Swapping side chains in a minibinder against a Nannocystis protein

The target is a DUF6508 domain-containing protein from Nannocystis.

Target sequence: MVEAGGPPAPSAADIEAALAFLPALERPDFQASRWTREGSWLPRLVDAPEVRQLQLVLARPGFVVAFDLPAWRAEAERYHDDPEALARAPLIDVCRLITMHLRTDRFVGGHFASAVASGQIAALLRRLRALRDEDRSR

Starting binder sequence: MKIKYVLKSEKLDVGILGEKIINGKEYVIFAYKHKIQGQIFESTGNLMPKDEFDEFIEFAKKLYKR

Every structure and binding outcome described here is a computed prediction rather than a measurement.

Q: How does F59D, a swap in the binder's helix, compare with the starting design?

A: It ranks worse, so the start remains the incumbent, the best design so far. Binder Phe59 rests against the target's Leu69, Met100 and Arg103, whereas the aspartate variant cannot be placed on the target with confidence. A short, charged side chain probably suits this largely greasy patch poorly, even with an arginine nearby.

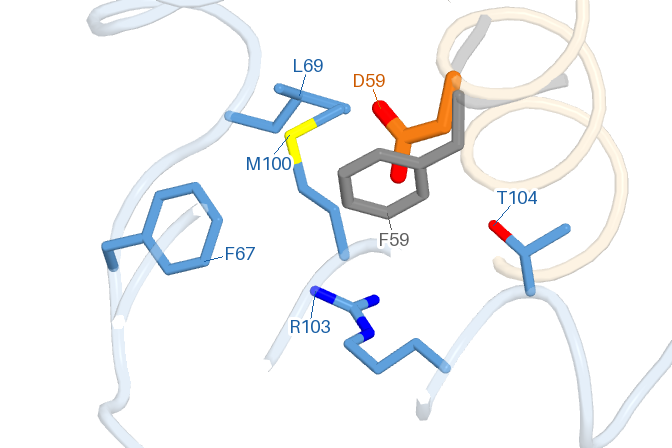
F59D laid onto the earlier design's pose, with the old side chain in gray, the new one in orange, and target residues including Leu69, Met100 and Arg103 in blue. Dashes in these pictures mark polar contacts in a single prediction; the description keeps to bonds found in a majority of the models.

Q: What does H34N do in the binder's third strand?

A: It is predicted to weaken binding. Binder His34 lies against target Val108, Gly110 and His111 and hydrogen bonds to the backbone of Gly109. With asparagine, no reliable binding arrangement emerges. Asparagine can also form hydrogen bonds, so the ring's shape and reach may be what is missed.

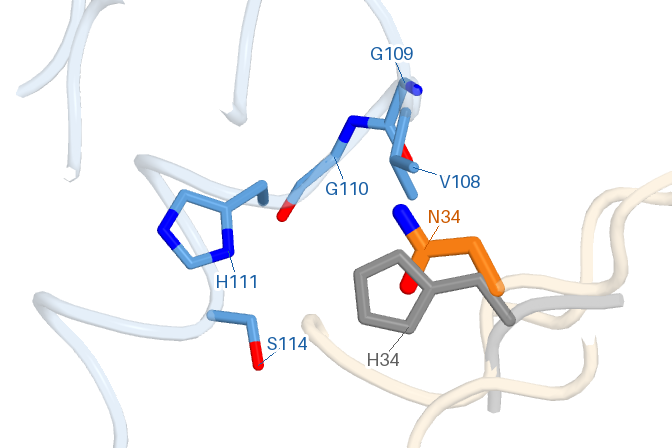
H34N overlaid on the earlier pose, beside target Val108, Gly109, Gly110 and His111.

Q: How does L63F, at the end of the binder's helix, fare?

A: The swap is predicted to be tolerated, without gain, and leucine stays. Binder Leu63 touches target His80, His101, Thr104 and His111. Phenylalanine keeps His101 and His111 and reaches Gln120 in place of the others. Elsewhere, packing grows at target Trp35 and Arg73 and shrinks along Gly109 to His111, so the changes may cancel.

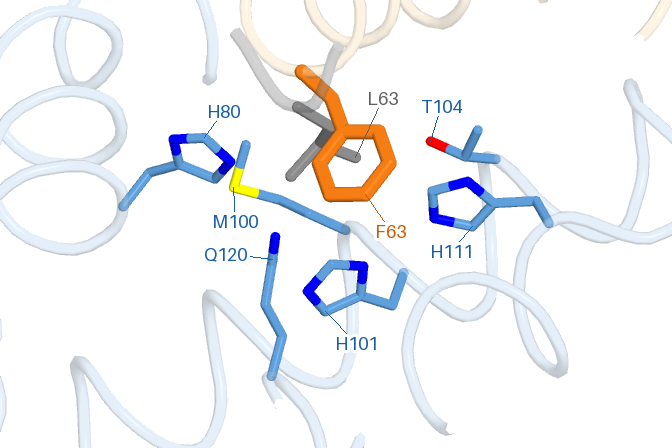
L63F among target His80, His101, Thr104, His111 and Gln120.

Q: What is the effect of K65L in the binder's tail?

A: The predicted effect is negative. Binder Lys65 forms a salt bridge, a pairing of opposite charges, with target Asp81. Leucine has no charge to offer, and the variant's placement becomes uncertain, which suggests that the pair helps secure this end of the binder.

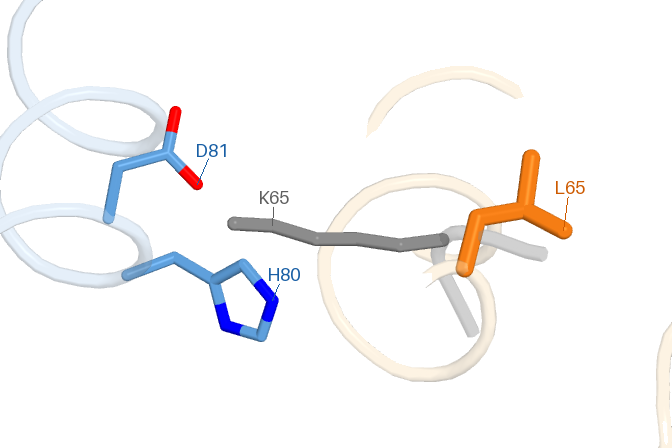
K65L with target His80 and Asp81.

Q: What if binder position 59 takes methionine, in F59M?

A: This variant ranks better and becomes the incumbent. Methionine meets the same target residues as phenylalanine did: Leu69, Met100 and Arg103. Meanwhile binder Gln37 gains packing against target Trp35, while binder Tyr32 and Leu63 lose theirs against target Gly109 and His101, respectively. These contacts do not clearly explain the gain, though a flexible hydrophobic chain may settle into the patch more easily than a rigid ring.

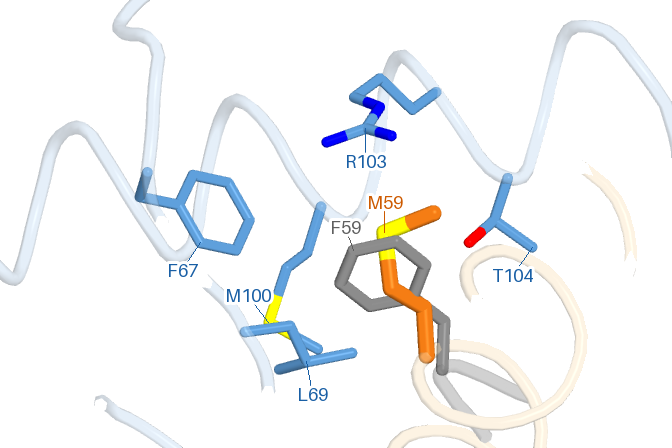
F59M with target Phe67, Leu69, Met100 and Arg103.

Q: With Met59 carried forward, what comes of E58L next door?

A: It is predicted to diminish binding sharply. In the incumbent, binder Glu58 leans on target Leu69. Leucine might seem a natural partner for another leucine, yet the variant has no dependable docked position. The old contact does not account for so large a loss; one possibility is that the negative charge matters near target Arg73.

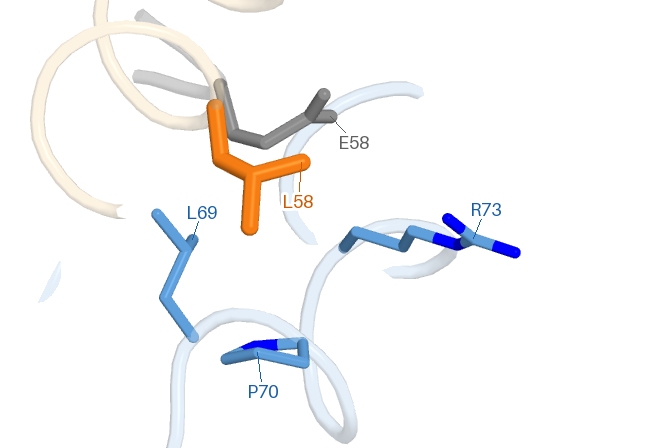
E58L near target Leu69, Pro70 and Arg73.

Q: How does E55D, which shortens an acidic side chain in the binder's helix, rank?

A: It ranks worse. Binder Glu55 makes a salt bridge with target Arg103, while aspartate only grazes Leu69, Pro70 and Arg103. The lost bridge need not be the cause, since aspartate is also less suited to a helix and holds its charge closer to the backbone.

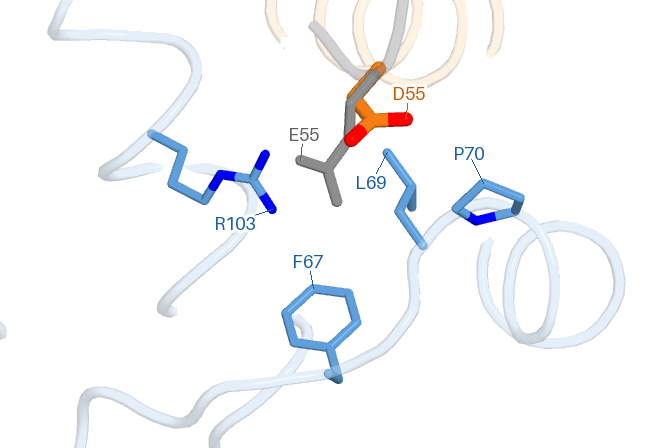
E55D beside target Leu69, Pro70 and Arg103.

Q: What follows from L12I, in the binder's second strand?

A: The swap is predicted to be highly damaging. Binder Leu12 sits against target Val108, and with isoleucine the complex can no longer be modelled confidently. The two side chains are the same size, but isoleucine branches closer to the backbone. This spot seems to depend on shape as well as hydrophobicity.

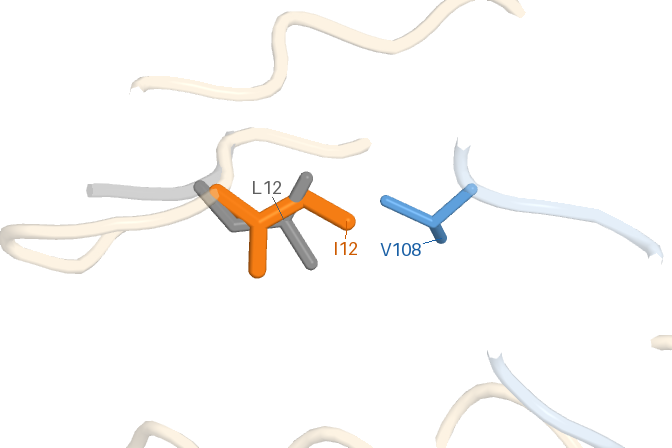
L12I superimposed on the earlier pose, next to target Val108.

Q: And I36K, in the binder's third strand?

A: This variant ranks far worse. Binder Ile36 makes a backbone hydrogen bond to target Trp35 and nestles against Leu45 and Gly110. The lysine variant finds no convincing position on the target. Lysine has the same backbone, so the likelier problem is the cost of putting a charge against a nonpolar surface.

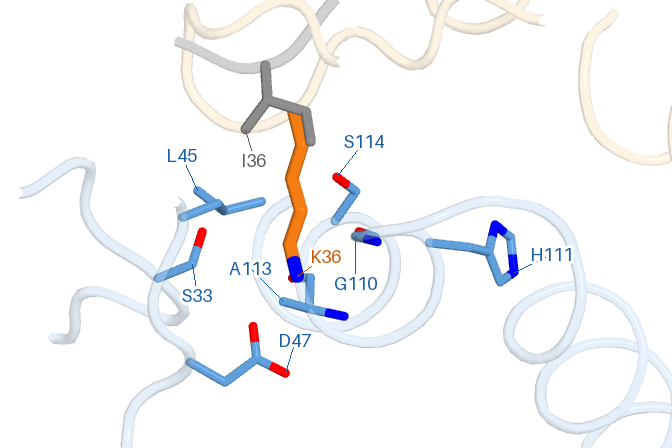
I36K overlaid on the earlier pose, with target residues including Leu45, Asp47 and Gly110.

Q: What happens with K62I, in the binder's helix?

A: It is predicted to boost binding greatly, and the variant takes over as incumbent. Binder Lys62 touched target Arg73 and Glu77, forming a salt bridge with the glutamate but bringing its positive charge close to the arginine's. Isoleucine still touches both and adds target Ala76 and Met100. Nearby, binder Glu58 gains a salt bridge and a backbone hydrogen bond with target Arg73, and binder Met59 reaches target Phe67. Less repulsion and fuller packing plausibly outweigh the lysine's lost bridge.

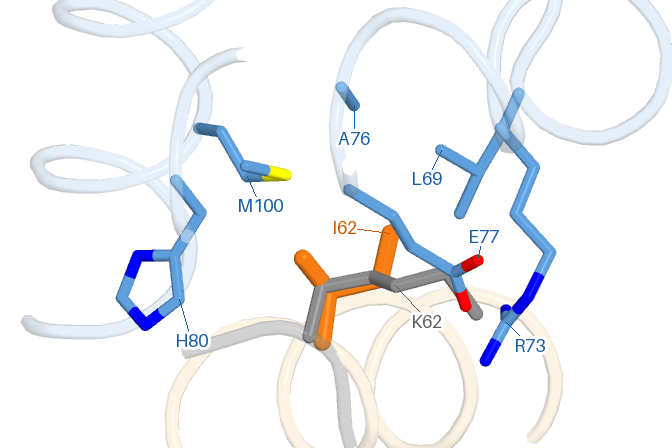
K62I among target Arg73, Ala76, Glu77 and Met100.

Q: On the incumbent, now F59M/K62I, how does Y64Q in the tail perform?

A: Binding is predicted to weaken. Binder Tyr64 both presses against target His111 and hydrogen bonds to it, whereas glutamine hardly reaches it. A new backbone hydrogen bond between binder Ile62 and target His80 apparently does not make up for the broad ring and its hydroxyl.

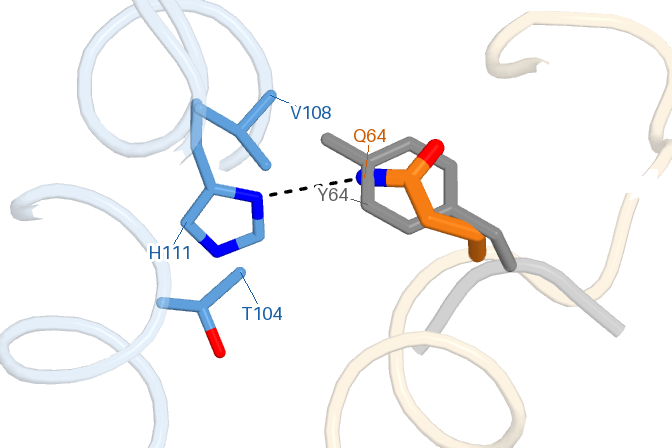
Y64Q with target Thr104, Val108 and His111.

Q: What does trimming binder position 62 by one carbon, with I62V, do?

A: The ranking is about unchanged, and isoleucine is kept. Valine retains contact with target Ala76, Glu77 and Met100 but lets go of Arg73, and binder Glu58 loses its backbone hydrogen bond to that arginine. A compact, uncharged side chain seems to supply most of what this site needs.

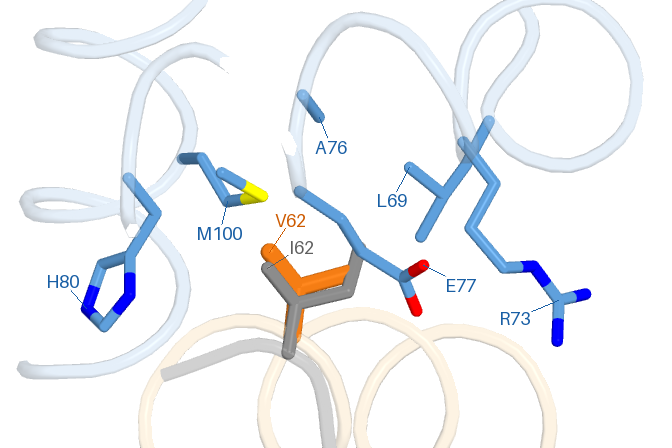
I62V with target Arg73, Ala76, Glu77 and Met100.

Q: Where does E55Q, an acid-to-amide swap in the binder's helix, land?

A: Its predicted effect is neutral, so the incumbent stands. The salt bridge to target Arg103 disappears and glutamine merely brushes target Leu69, while binder Glu58 picks up packing against that leucine. In this design, at least, the bridge appears dispensable.

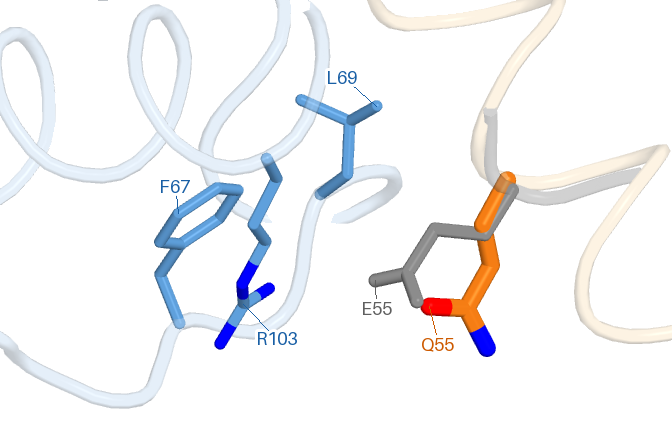
E55Q near target Phe67, Leu69 and Arg103.

Q: How does the binder's helix respond to K61Y?

A: The variant ranks about level with the incumbent and is not adopted. Lysine and tyrosine alike make only glancing contact with target Arg73. Binder Glu58 trades its backbone hydrogen bond with that arginine for packing against target Leu69. Position 61 probably lies too near the rim for the ring to matter.

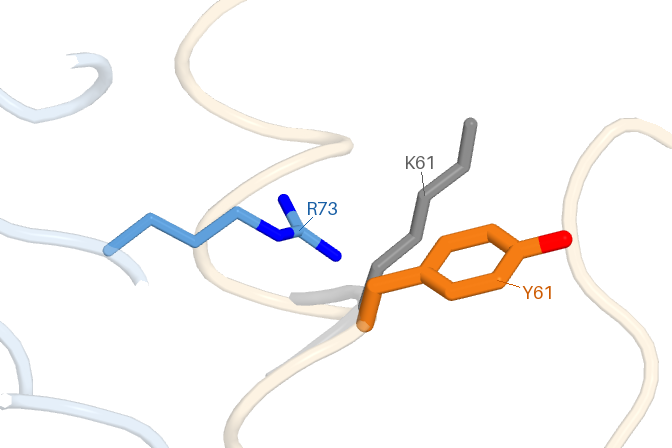
K61Y beside target Arg73.

Q: What about tyrosine one position along, in I62Y?

A: Here the predicted effect is strongly negative. Binder Ile62 fits among target Arg73, Ala76, Glu77 and Met100, of which tyrosine keeps only Glu77. Binder Met59 loses target Phe67 and binder Glu58 loses its backbone hydrogen bond to target Arg73, although binder Lys65 now meets target His80. Given that isoleucine and valine both fit, the ring is probably too bulky.

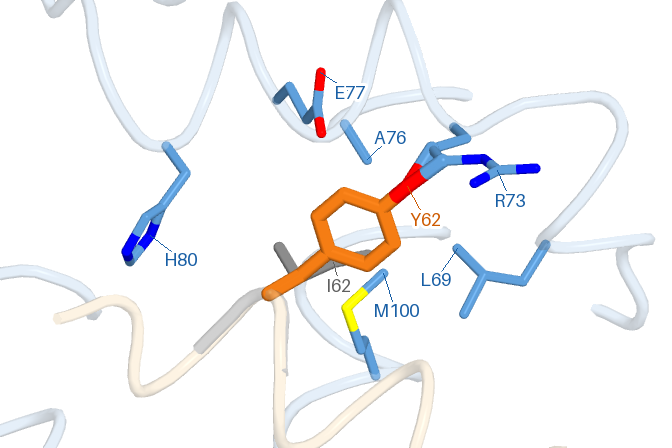
I62Y among target Arg73, Ala76, Glu77, His80 and Met100.

Q: How does E55V, with a nonpolar side chain at binder position 55, compare?

A: It is predicted to be tolerated but brings no advantage, and glutamate remains. Valine gives up the salt bridge and just skims target Leu69 and Arg103, and binder Glu58 again loses its backbone hydrogen bond to target Arg73. Since glutamine and valine both manage without the bridge, aspartate's poorer showing may reflect something particular to that residue, or to the earlier incumbent that carried it.

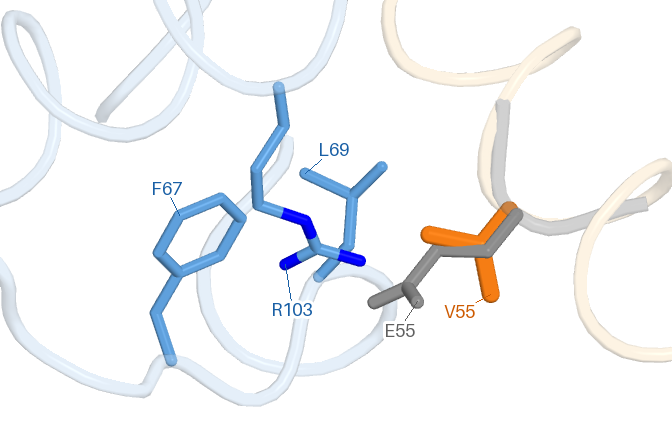
E55V with target Phe67, Leu69 and Arg103.

Q: What results from Q39W, in the binder's fourth strand?

A: It is predicted to diminish binding. Both glutamine and tryptophan lie against target Trp35, but the neighbours change. Binder Ile36 loses its backbone hydrogen bond to Trp35, binder Gln37 stops packing there, and binder Phe41 comes away from target Gly109. The large ring may keep its own contact while nudging the surrounding strands out of place.

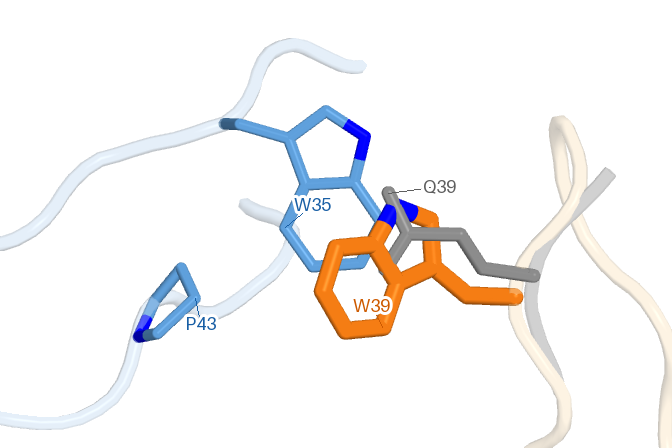
Q39W beside target Trp35 and Pro43.

Q: How does M48A, in the binder's fifth strand, turn out?

A: The swap is predicted to be advantageous and is kept. Binder Met48 lay against target Phe107, which alanine scarcely contacts. However, binder Phe30 now meets Phe107, and binder Phe56 gains target Thr104. Removing the long side chain may let these rings settle closer to the target.

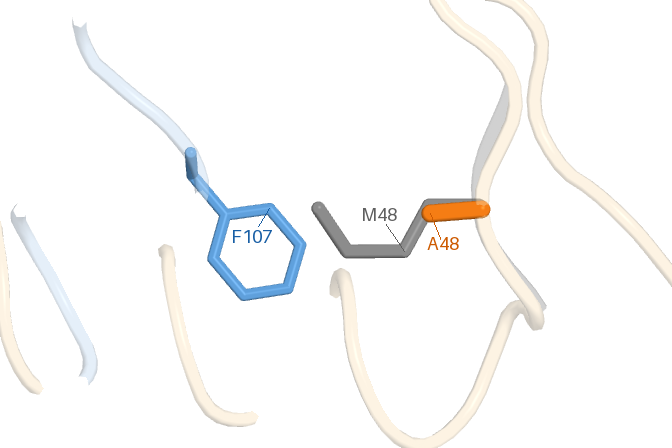
M48A next to target Phe107.

The best design overall is F59M/K62I/M48A, which ranks far better than the start and has a confidently predicted interface.

Final binder sequence: MKIKYVLKSEKLDVGILGEKIINGKEYVIFAYKHKIQGQIFESTGNLAPKDEFDEFIEMAKILYKR

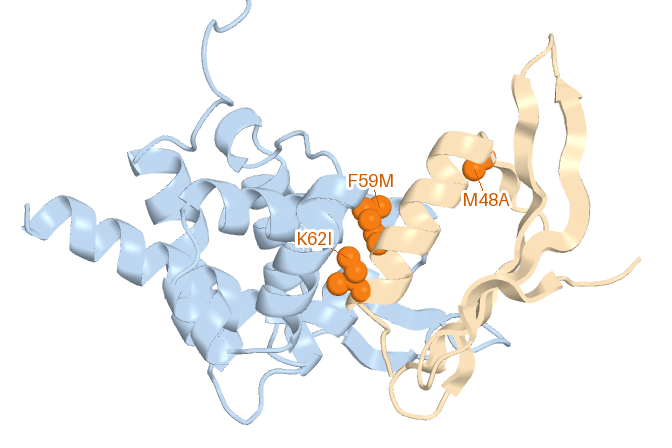
The whole final complex, with the target in pale blue, the binder in pale orange, and binder Ala48, Met59 and Ile62 as orange spheres.

Along the binder's helix, the predictions favor hydrophobic side chains of well-matched size. Methionine at 59 covers target Phe67, Leu69, Met100 and Arg103. Isoleucine or valine at 62 fits against target Ala76, Glu77 and Met100, and leucine or phenylalanine serves at 63. Glutamate is preferred to leucine at 58, while 55 and 61 allow more freedom. In the tail, the favored residues are tyrosine at 64 for target His111 and lysine at 65 for target Asp81.

On the binder's sheet, the predictions favor keeping Leu12 and His34 against target Val108, and Ile36 against target Leu45 with its backbone bonded to Trp35. Binder Tyr32, Gln37, Gln39 and Phe41 complete the modelled contacts around target Gly109 and Trp35. A small residue at 48 appears to leave room for binder Phe30 and Phe56 around target Phe107.

The predictions disfavor aspartate at 55 or 59, lysine at 36 or 62, and bulky rings at 39 or 62. They also call for care with swaps that look mild, such as isoleucine at 12 or asparagine at 34.